# Building an antibody interface around a loop tryptophan

A tryptophan sits in a loop of the target, a Nocardia protein containing an LtfC/p132/Gp6 beta-sandwich domain. An antibody Fv was modelled against this loop and the neighboring strands, and each candidate variant was compared with the reference, meaning the best design up to that point. All structures and binding outcomes here are a computer model's predictions, not measurements.

Target sequence: MAESCCTPLVTGSGNAPGELRVNVVCGDPINLSFRRCGGWPGDTTATLRLAHPWDWSATIAGTIVGEYLTFHIPPDDARQIPRDAVASIHLEHPGVDPYTWLSGRVHHRGGCC

Starting Fv: VH: QVQLVQSGAEVKKPGASVKVSCKASGYTFDDYNIEWVRQAPRQGLEWMGEIVIYDDTTFLNQKFKDRVTMTRDTSTSTVYMELSSLRSEDTAVYYCARQTFEYGMDYWGQGTLVTVSS VL: DIVMTQTPLSLSVTPGQPASISCRSSQSLLLADVLNLLYWYLHKPGQPPQLLIYEASNRFSGVPDRFSGSGSGTDFTLKISRVEAEDVGVYYCMQGVQLPPTFGGGTKVEIK

Here is the predicted structure of the unmutated complex.
Amino acid sequence: MAESCCTPLVTGSGNAPGELRVNVVCGDPINLSFRRCGGWPGDTTATLRLAHPWDWSATIAGTIVGEYLTFHIPPDDARQIPRDAVASIHLEHPGVDPYTWLSGRVHHRGGCC
Amino acid sequence: QVQLVQSGAEVKKPGASVKVSCKASGYTFDDYNIEWVRQAPRQGLEWMGEIVIYDDTTFLNQKFKDRVTMTRDTSTSTVYMELSSLRSEDTAVYYCARQTFEYGMDYWGQGTLVTVSS
Amino acid sequence: DIVMTQTPLSLSVTPGQPASISCRSSQSLLLADVLNLLYWYLHKPGQPPQLLIYEASNRFSGVPDRFSGSGSGTDFTLKISRVEAEDVGVYYCMQGVQLPPTFGGGTKVEIK
């Protein structure tokens, strides 16, 4: 089991986002998983956004099942992500404006094949 | 000890081409991009283009697109910028710089003066 | 192209006094609504340009803490808390959010 079952939820617009780290390994898919004890607020939607100058971007919808929020990027899409791309996860709960939950950088590990 | 060393000054006639080299050392060449910036006499800085060393992709300022070519040689850790159909207004100091999206142009070459005169 | 407008065009500063340089962009420099792609460079005579500030407010390695950057979106400021003789040169802001990256016209800083 993970050391903690609870991922802290930094809520509300105006707060600084928590840290996000996304690793790209050549030839691998990207799978991110976030667990929240007690589950996610009802009807939560989550989006992973990747951006890099100039005009490169990608948006990945999150999947919530039980306590887990996950994002999946197939290998062919993962290889297209530029070095140093910005990554952010945006949450929306009913009756609350969308906000940036986590943000950070894409980190390429090893050479790309 | 990141270092970018450029080729020496050039004097060219209108209509000629110039090829400036930029040799990188002190870091993993493939992990960074190289950008080219020029400064004409009594003028500001002007961005010319970028080469993504990792995959050889180039981004060019449309002002120069038909006249500028950027190439790299990973075996010698060297980037080249070639500017063709030279005119007197191309007289400038040409700089290469190492670039990442986060830091921008963190280390610069010493500059190469290109003089275009009849 | 994003137009970058710097003011003033020149500053003459008594040593030890503060200096402030404004940079305004014709469009927002925010990437993904979170990151300002605004950079400050110093171009001293006889040297290549050097990076001072990246992403609007972060000092590059080795840059003295008397330099600070601030601002977001379209309005940015570089401040020098106490100008020293080694700070003389032309300061440029640059945006990296849209192709082509563009520089401001420069601000010449000199000592009285």
């Amino acid at each position: 089991m993970a050391e903690s079952c609870c991922t802290p939820l930094v809520t509300g617009s105006g707060n600084a986002p928590g840290e996000l780290r996304v690793n790209v390994v050549c030839g691998d898919p990207i799978n991110l998983s976030f667990r929240r004890c007690g589950g996610w607020p009802g009807d939560t939607t989550a989006t992973l956004r990747l951006a890099h100058p100039w005009d490169w971007s990608a948006t990945i919808a999150g999947t919530i099942v039980g306590e887990y929020l996950t994002f999946h990027i197939p290998p062919d899409d993962a290889r297209q992500i530029p070095r140093d791309a910005v990554a952010s996860i945006h949450l929306e709960h009913p009756g609350v404006d969308p906000y940036t939950w986590l943000s950070g950088r894409v980190h390429h590990r090893g050479g790309c094949c | 000890q990141v270092q970018l060393v450029q080729s020496g000054a050039e004097v060219k006639k209108p209509g000629a081409s110039v090829k400036v080299s930029c040799k990188a050392s002190g870091y993993t060449f493939d992990d960074y991009n190289i950008e080219w910036v020029r400064q004409a006499p009594r003028q500001g800085l002007e961005w010319m283009g970028e080469i993504v060393i990792y995959d050889d992709t180039t981004f060019l300022n449309q002002k120069f697109k038909d006249r500028v070519t950027m190439t790299r040689d990973t075996s010698t850790s060297t980037v080249y910028m070639e500017l063709s159909s030279l005119r007197s207004e191309d007289t400038a100091v040409y700089y290469c710089a190492r670039q990442t999206f986060e830091y921008g142009m963190d280390y610069w070459g010493q500059g190469t003066l290109v003089t275009v005169s009849s | 192209d994003i137009v970058m407008t710097q003011t003033p065009l020149s500053l003459s500063v008594t040593p030890g006094q503060p200096a402030s340089i404004s940079c305004r962009s014709s469009q927002s420099l925010l990437l993904a609504d979170v990151l300002n792609l605004l950079y400050w460079y110093l171009h001293k005579p006889g040297q290549p340009p050097q990076l001072l500030i990246y992403e609007a407010s972060n000092r590059f390695s080795g840059v003295p803490d008397r330099f600070s950057g601030s601002g977001s979106g379209t309005d940015f400021t570089l401040k020098i808390s106490r100008v020293e003789a080694e700070d003389v040169g032309v300061y440029y802001c640059m945006q990296g959010v849209q192709l082509p990256p563009t520089f401001g016209g420069g601000t010449k800083v000199e000592i009285k």

Antibody residues carry the prefix H: or L: for the heavy or light chain, and unprefixed residues belong to the target. Numbering is sequential along each chain and follows no antibody scheme.

At the start, target Trp54 lay among H:Trp47, H:Glu50, H:Phe59, L:Leu99 and L:Pro101. CDR-L1 reached across to the strands, while H:Asp31 and L:Glu55 formed salt bridges with target Arg83 and Arg105, respectively.

## L:Val34Trp

Consider L:Val34Trp, in CDR-L1. Relative to the starting design, it raised the predicted affinity.

The valine had rested against target Thr100. The tryptophan instead lay across Val86, Ser103 and Gly104 and hydrogen-bonded to the backbone of Ala87. Nearby, the L:Ala32 backbone gained a hydrogen bond to Ser88, and L:Asp33 met His90. An indole offers both a broad face and a hydrogen-bond donor, which probably suited this stretch of small side chains and accessible backbone. The candidate became the reference.

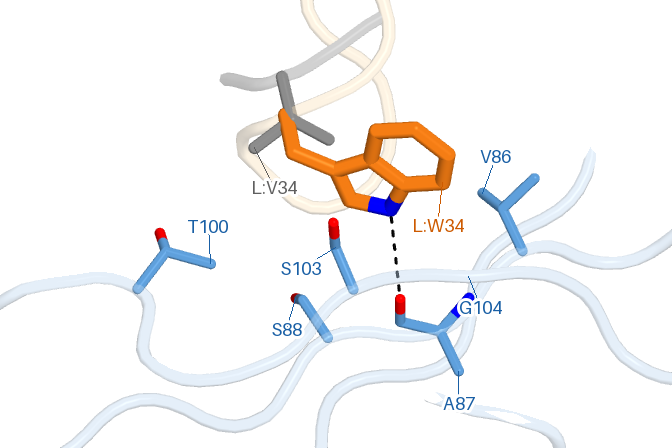
L:Val34Trp beside target Val86, Ala87, Thr100, Ser103 and Gly104, with the old side chain gray, the new one orange and target residues blue. The close-ups each come from a single predicted structure, whose polar contacts are dashed; some don't hold up in repeat predictions, and the text doesn't count them.

## L:Gly96Lys

The modelled affinity of L:Gly96Lys, in CDR-L3, appeared about the same as that of the reference.

The backbone hydrogen bond to target Trp54 survived, and the lysine added packing against that residue. However, H:Glu50 lost touch with Trp54, L:Leu31 with Pro53, and L:Ala32 with Ser88. The gain and losses may have cancelled, and glycine was retained.

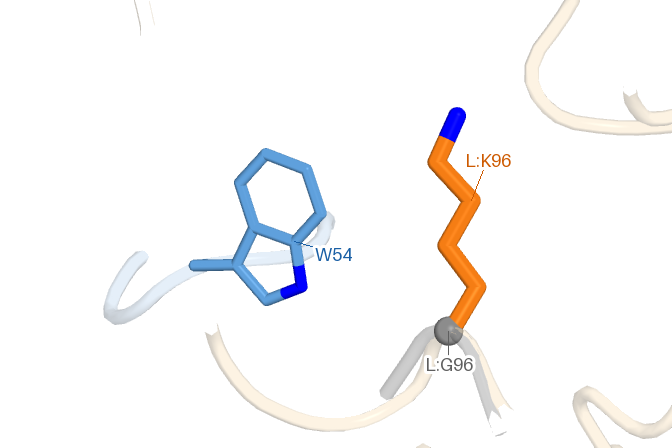
L:Gly96Lys beside target Trp54.

## H:Asp56Gly and H:Phe59Arg

The CDR-H2 pair H:Asp56Gly and H:Phe59Arg was evaluated for its effect on binding, and the prediction was strongly unfavorable.

H:Asp56 had made no lasting target contact, whereas H:Phe59 had leaned on Trp54. The candidate could not be placed reliably, so its new contacts were unknown. Putting a charge in place of an aromatic ring beside the indole was a plausible cause, but the glycine could also have loosened the loop. Neither mutation was kept.

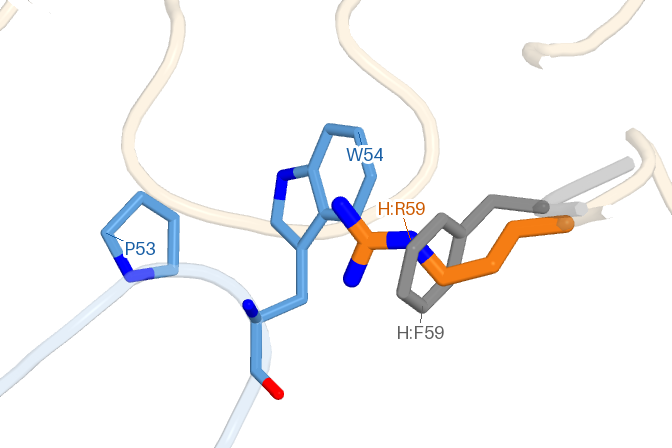
H:Phe59Arg near target Pro53 and Trp54, with the candidate laid onto the reference's pose.

## H:Phe101Leu

Predicted affinity went up for H:Phe101Leu, in CDR-H3.

The phenylalanine had touched target Pro53, Asp84 and Val86. Leucine gave up Val86, kept the others and added a hydrogen bond from its backbone to Asp84. Salt bridges appeared from H:Asp31 to Arg83 and from H:Glu102 to Arg105, and H:Tyr54 settled against Arg83, although L:Ala32 and L:Asp33 lost contacts. The smaller side chain may have let the heavy chain sit closer. This mutation was carried forward.

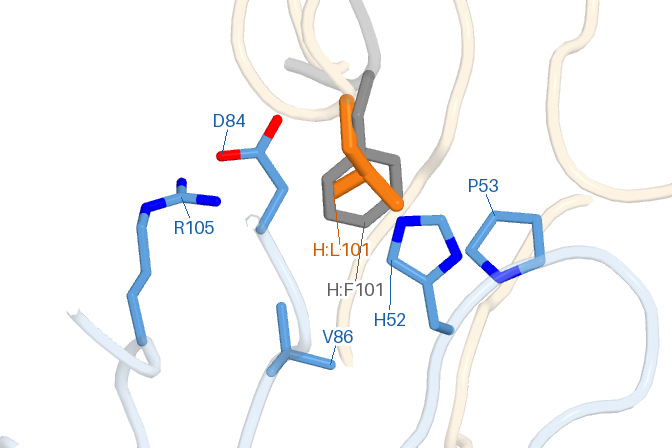
H:Phe101Leu among target His52, Pro53, Asp84, Val86 and Arg105.

## L:Leu99Ile

Consider L:Leu99Ile, in CDR-L3. Relative to the reference, it sharply lowered the computed affinity.

Leucine had lain against target Trp54, and with isoleucine no trustworthy arrangement of the complex emerged. Isoleucine branches closer to the backbone and may have fitted this reference poorly, but there were no contacts to explain so large a drop. Leucine stayed.

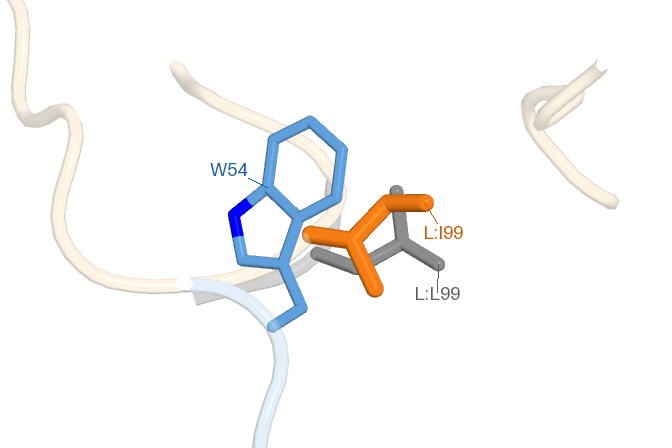
L:Leu99Ile beside target Trp54, with the candidate superimposed on the reference's pose.

## H:Phe59Arg and L:Leu99Ile

With H:Phe59Arg and L:Leu99Ile together, the expected affinity appeared far lower than the reference's.

Both original side chains had flanked target Trp54, and the candidate's position on the target was again uncertain. The isoleucine alone had already produced a large drop in this background, so the result said little about the arginine itself. The reference was unchanged.

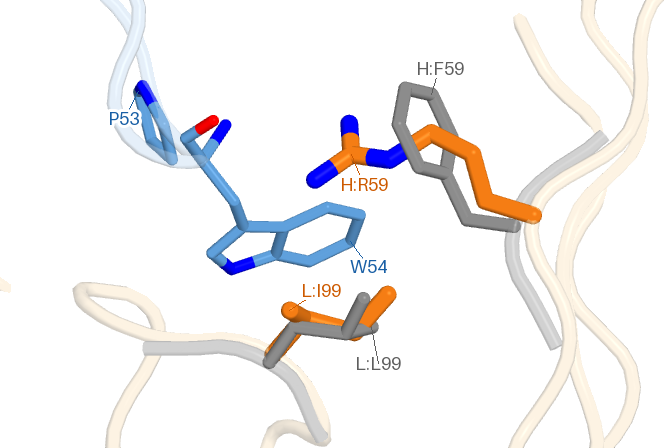
H:Phe59Arg and L:Leu99Ile near target Pro53 and Trp54, overlaid on the reference's pose.

## L:Leu99Gly

L:Leu99Gly was assessed for its effect on binding, and the computed verdict was unfavorable.

Where leucine had pressed on target Trp54, glycine only grazed it. The backbone hydrogen bond from L:Gly96 to Trp54 also disappeared, as did the salt bridge from H:Glu102 to Arg105. Removing the side chain probably opened one wall around the indole and made CDR-L3 more flexible. The mutation was set aside.

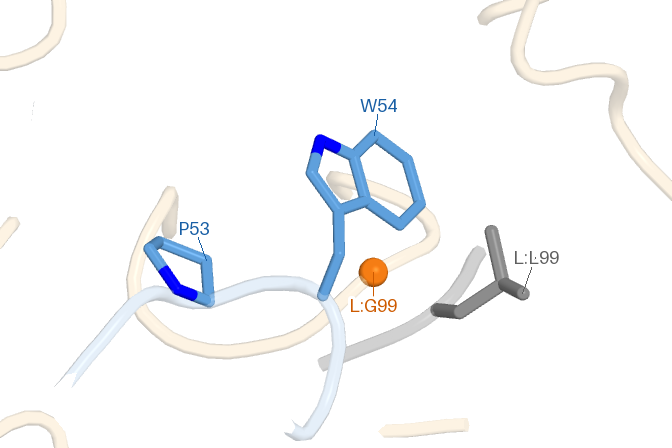
L:Leu99Gly beside target Pro53 and Trp54.

## L:Ala32Leu

Predicted affinity rose for L:Ala32Leu, in CDR-L1.

Alanine had scarcely reached target Ala51, but leucine spread over Arg49, Leu50, Ala51, Val86 and Ala87. Along the same loop, L:Asp33 gained a salt bridge with Arg49, L:Trp34 a hydrogen bond to the Ala87 backbone, and L:Leu35 contact with Val86. Filling the space above the strands apparently outweighed the loss of the H:Asp31 salt bridge, the H:Leu101 hydrogen bond and the contact of L:Leu31 with His52. This candidate became the reference.

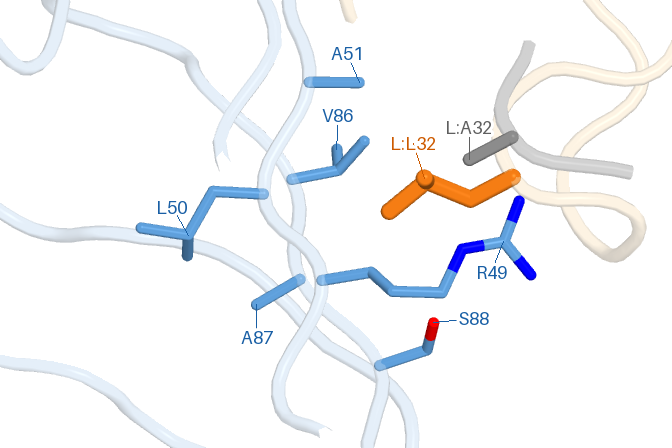
L:Ala32Leu with target Arg49, Leu50, Ala51, Val86, Ala87 and Ser88.

## H:Asp55Lys and L:Leu31Phe

Consider H:Asp55Lys in CDR-H2 together with L:Leu31Phe in CDR-L1. The pair raised the modelled affinity above that of the reference.

H:Asp55 had lacked a steady partner, whereas the lysine formed a salt bridge with target Asp55. L:Phe31 kept the leucine's contacts with Ala51, Pro53 and Val86 and added His52. Elsewhere, H:Glu50 gained a hydrogen bond to Trp54, H:Phe59 reached target Asp55, and H:Asp31 rejoined Arg83. H:Trp47 and L:Gly96 let go of Trp54, and L:Leu32 of Leu50.

Complementary charge and a broader ring were both plausible benefits, but neither mutation was tested alone. Both were carried forward.

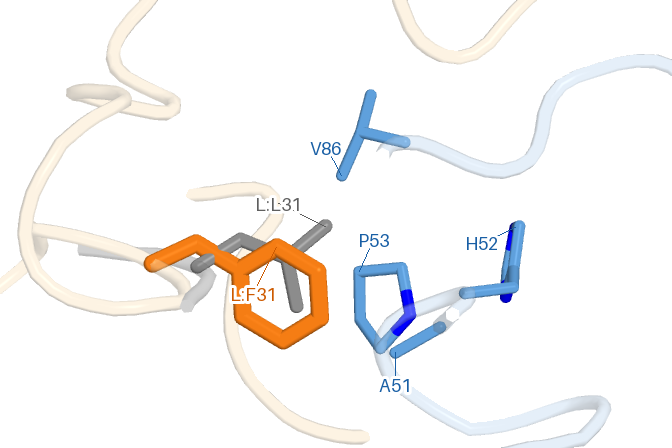
L:Leu31Phe with target Ala51, His52, Pro53 and Val86.

## H:Leu101Arg and L:Val97Met

For H:Leu101Arg in CDR-H3 with L:Val97Met in CDR-L3, the predicted affinity appeared far lower than the reference's.

Arginine still touched target Pro53 and Asp84 and added His52 and Trp54, but it lacked the leucine's backbone hydrogen bond and formed no salt bridge with Asp84. Methionine, like valine, merely brushed Pro53 and Trp54. H:Asp30 and L:Leu37 gained contacts, while H:Glu50 lost both its packing and its hydrogen bond with Trp54. The long, charged arginine may have disturbed the tryptophan's surroundings, although the methionine could not be excluded as a cause. Both were dropped.

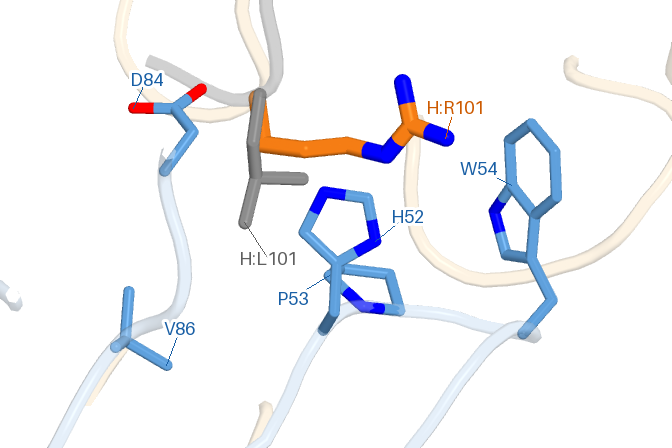
H:Leu101Arg among target His52, Pro53, Trp54, Asp84 and Val86.

## L:Leu35Asp

L:Leu35Asp, in CDR-L1, was evaluated for its effect on binding, and the prediction was unfavorable.

Leucine had covered target Val86, whereas aspartate found no stable partner, and L:Leu32 slipped off Ala51. New hydrogen bonds, from H:Tyr54 and H:Lys55 to the target backbone and from L:Asp33 to Thr100, evidently did not compensate. A carboxylate is costly to take out of water and was probably a poor match for the nonpolar valine. Leucine was retained.

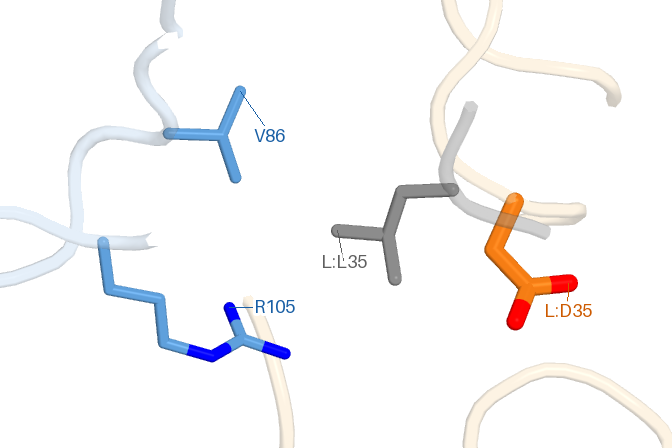
L:Leu35Asp near target Val86 and Arg105.

## H:Glu50Gly and L:Leu32Phe

Predicted affinity fell steeply for H:Glu50Gly in CDR-H2 combined with L:Leu32Phe in CDR-L1.

Glycine supplied neither the glutamate's hydrogen bond to target Trp54 nor its packing. Phenylalanine kept Arg49 and Ala51 but lost the leucine's reach to Val86 and Ala87. H:Lys55 and H:Phe59 also parted from target Asp55, though L:Leu37 gained Pro53. A gap beside the tryptophan, an ill-fitting ring over the strands, or both could have been responsible. The reference stood.

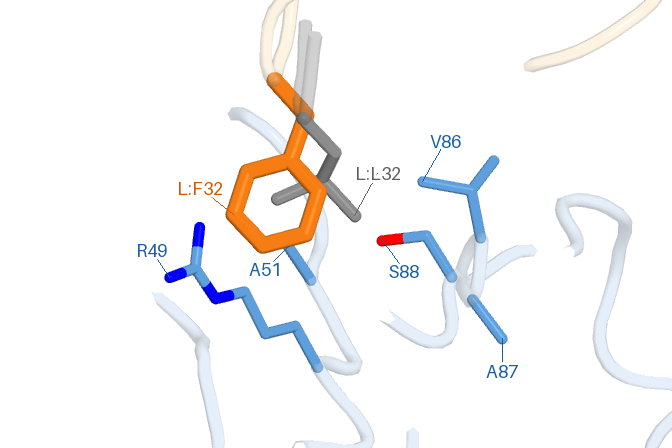
L:Leu32Phe with target Arg49, Ala51, Val86, Ala87 and Ser88.

## H:Phe59Tyr and L:Leu35Ile

Consider H:Phe59Tyr with L:Leu35Ile. Relative to the reference, they lowered the computed affinity.

Tyrosine preserved the ring's contacts with target Trp54 and Asp55 and added a hydrogen bond to the latter. Isoleucine only skimmed Val86, where leucine had packed, and Arg105. H:Leu101 picked up Val86, and L:Asp33 met His90. Looser packing at L:35 would agree with the aspartate result, but the tyrosine's own effect was not isolated. Neither was adopted.

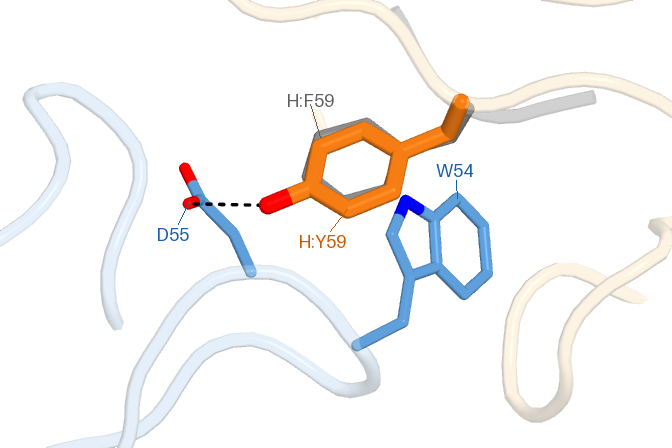
H:Phe59Tyr beside target Trp54 and Asp55.

## L:Pro101Ala

The expected affinity of L:Pro101Ala, in CDR-L3, appeared about level with the reference's.

Proline had sat against target Trp54, and alanine hardly reached it. Meanwhile, the framework residue H:Trp47 came back into contact with Trp54, perhaps making up the difference. Proline was kept.

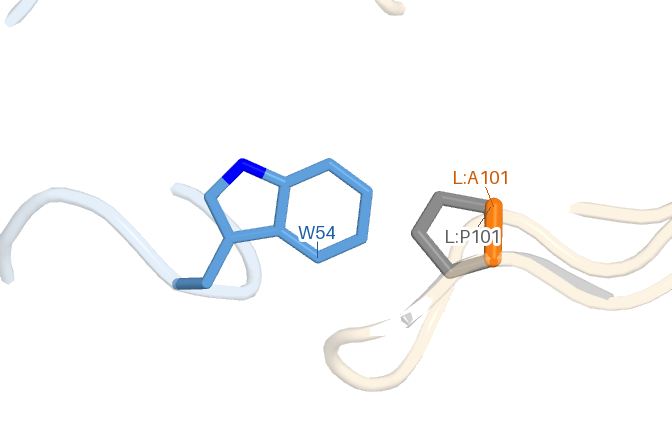
L:Pro101Ala beside target Trp54.

## L:Leu99Ile in a different background

L:Leu99Ile was evaluated again, now on the updated reference, and its predicted effect on binding was roughly neutral.

This time isoleucine lay against target Trp54 as leucine had. Since the earlier test, the Fv had acquired L:Ala32Leu, H:Asp55Lys and L:Leu31Phe, which may have steadied the complex enough to tolerate a different branch point. A mutation's outcome in one background need not carry over to another. Leucine remained.

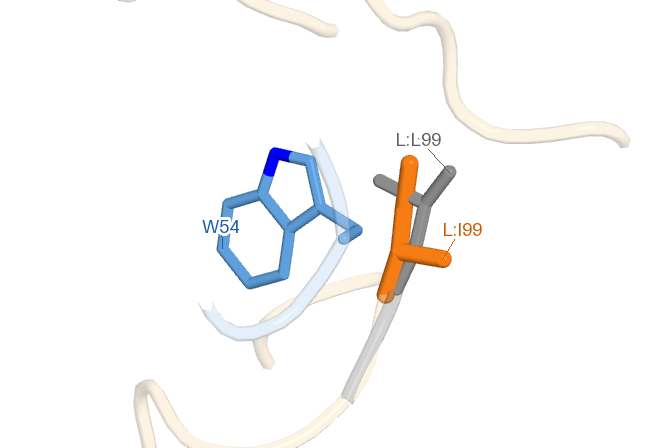
L:Leu99Ile next to target Trp54.

## The overall best design

The best candidate carried H:Asp55Lys, H:Phe101Leu, L:Leu31Phe, L:Ala32Leu and L:Val34Trp. Its predicted binding was far better than that of the starting Fv, and its interface was modelled with confidence.

Final Fv: VH: QVQLVQSGAEVKKPGASVKVSCKASGYTFDDYNIEWVRQAPRQGLEWMGEIVIYKDTTFLNQKFKDRVTMTRDTSTSTVYMELSSLRSEDTAVYYCARQTLEYGMDYWGQGTLVTVSS VL: DIVMTQTPLSLSVTPGQPASISCRSSQSLLFLDWLNLLYWYLHKPGQPPQLLIYEASNRFSGVPDRFSGSGSGTDFTLKISRVEAEDVGVYYCMQGVQLPPTFGGGTKVEIK

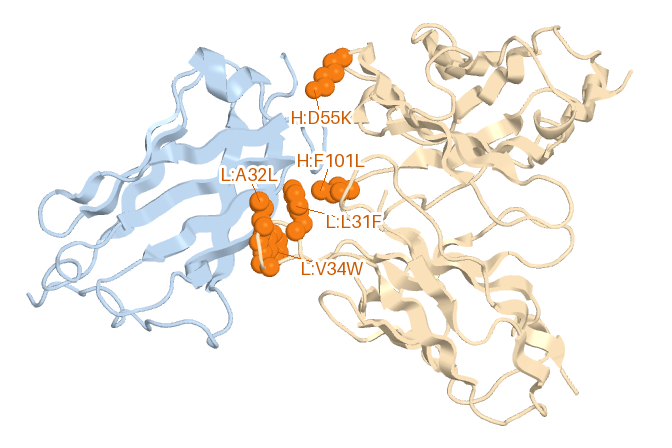
The whole final complex, with the target pale blue, the Fv pale orange and the side chains that differ from the start as orange spheres.

## What this target wants from a binder

The predictions favored enclosing target Trp54 with an aromatic ring at H:59, a hydrogen-bonding glutamate at H:50 and a branched aliphatic side chain at L:99, where leucine was more dependable than isoleucine. Lysine at L:96 and alanine at L:101 were tolerated without benefit.

Over the strands around target Val86, they favored a well-fitted hydrophobic CDR-L1, with tryptophan at L:34 and leucines at L:32 and L:35. Leucine was preferred to phenylalanine at H:101, beside Pro53 and Asp84. Phenylalanine at L:31 and lysine at H:55, the latter facing target Asp55, were supported as a pair. Acidic residues met the target's arginines in the best model: H:Asp31 at Arg83, L:Asp33 at Arg49, and H:Glu102 and L:Glu55 at Arg105.

The predictions argued directly against glycine at L:99 and aspartate at L:35. Arginine at H:59 or H:101, glycine at H:50, phenylalanine at L:32 and isoleucine at L:35 also deserved caution, although each was seen only alongside another mutation.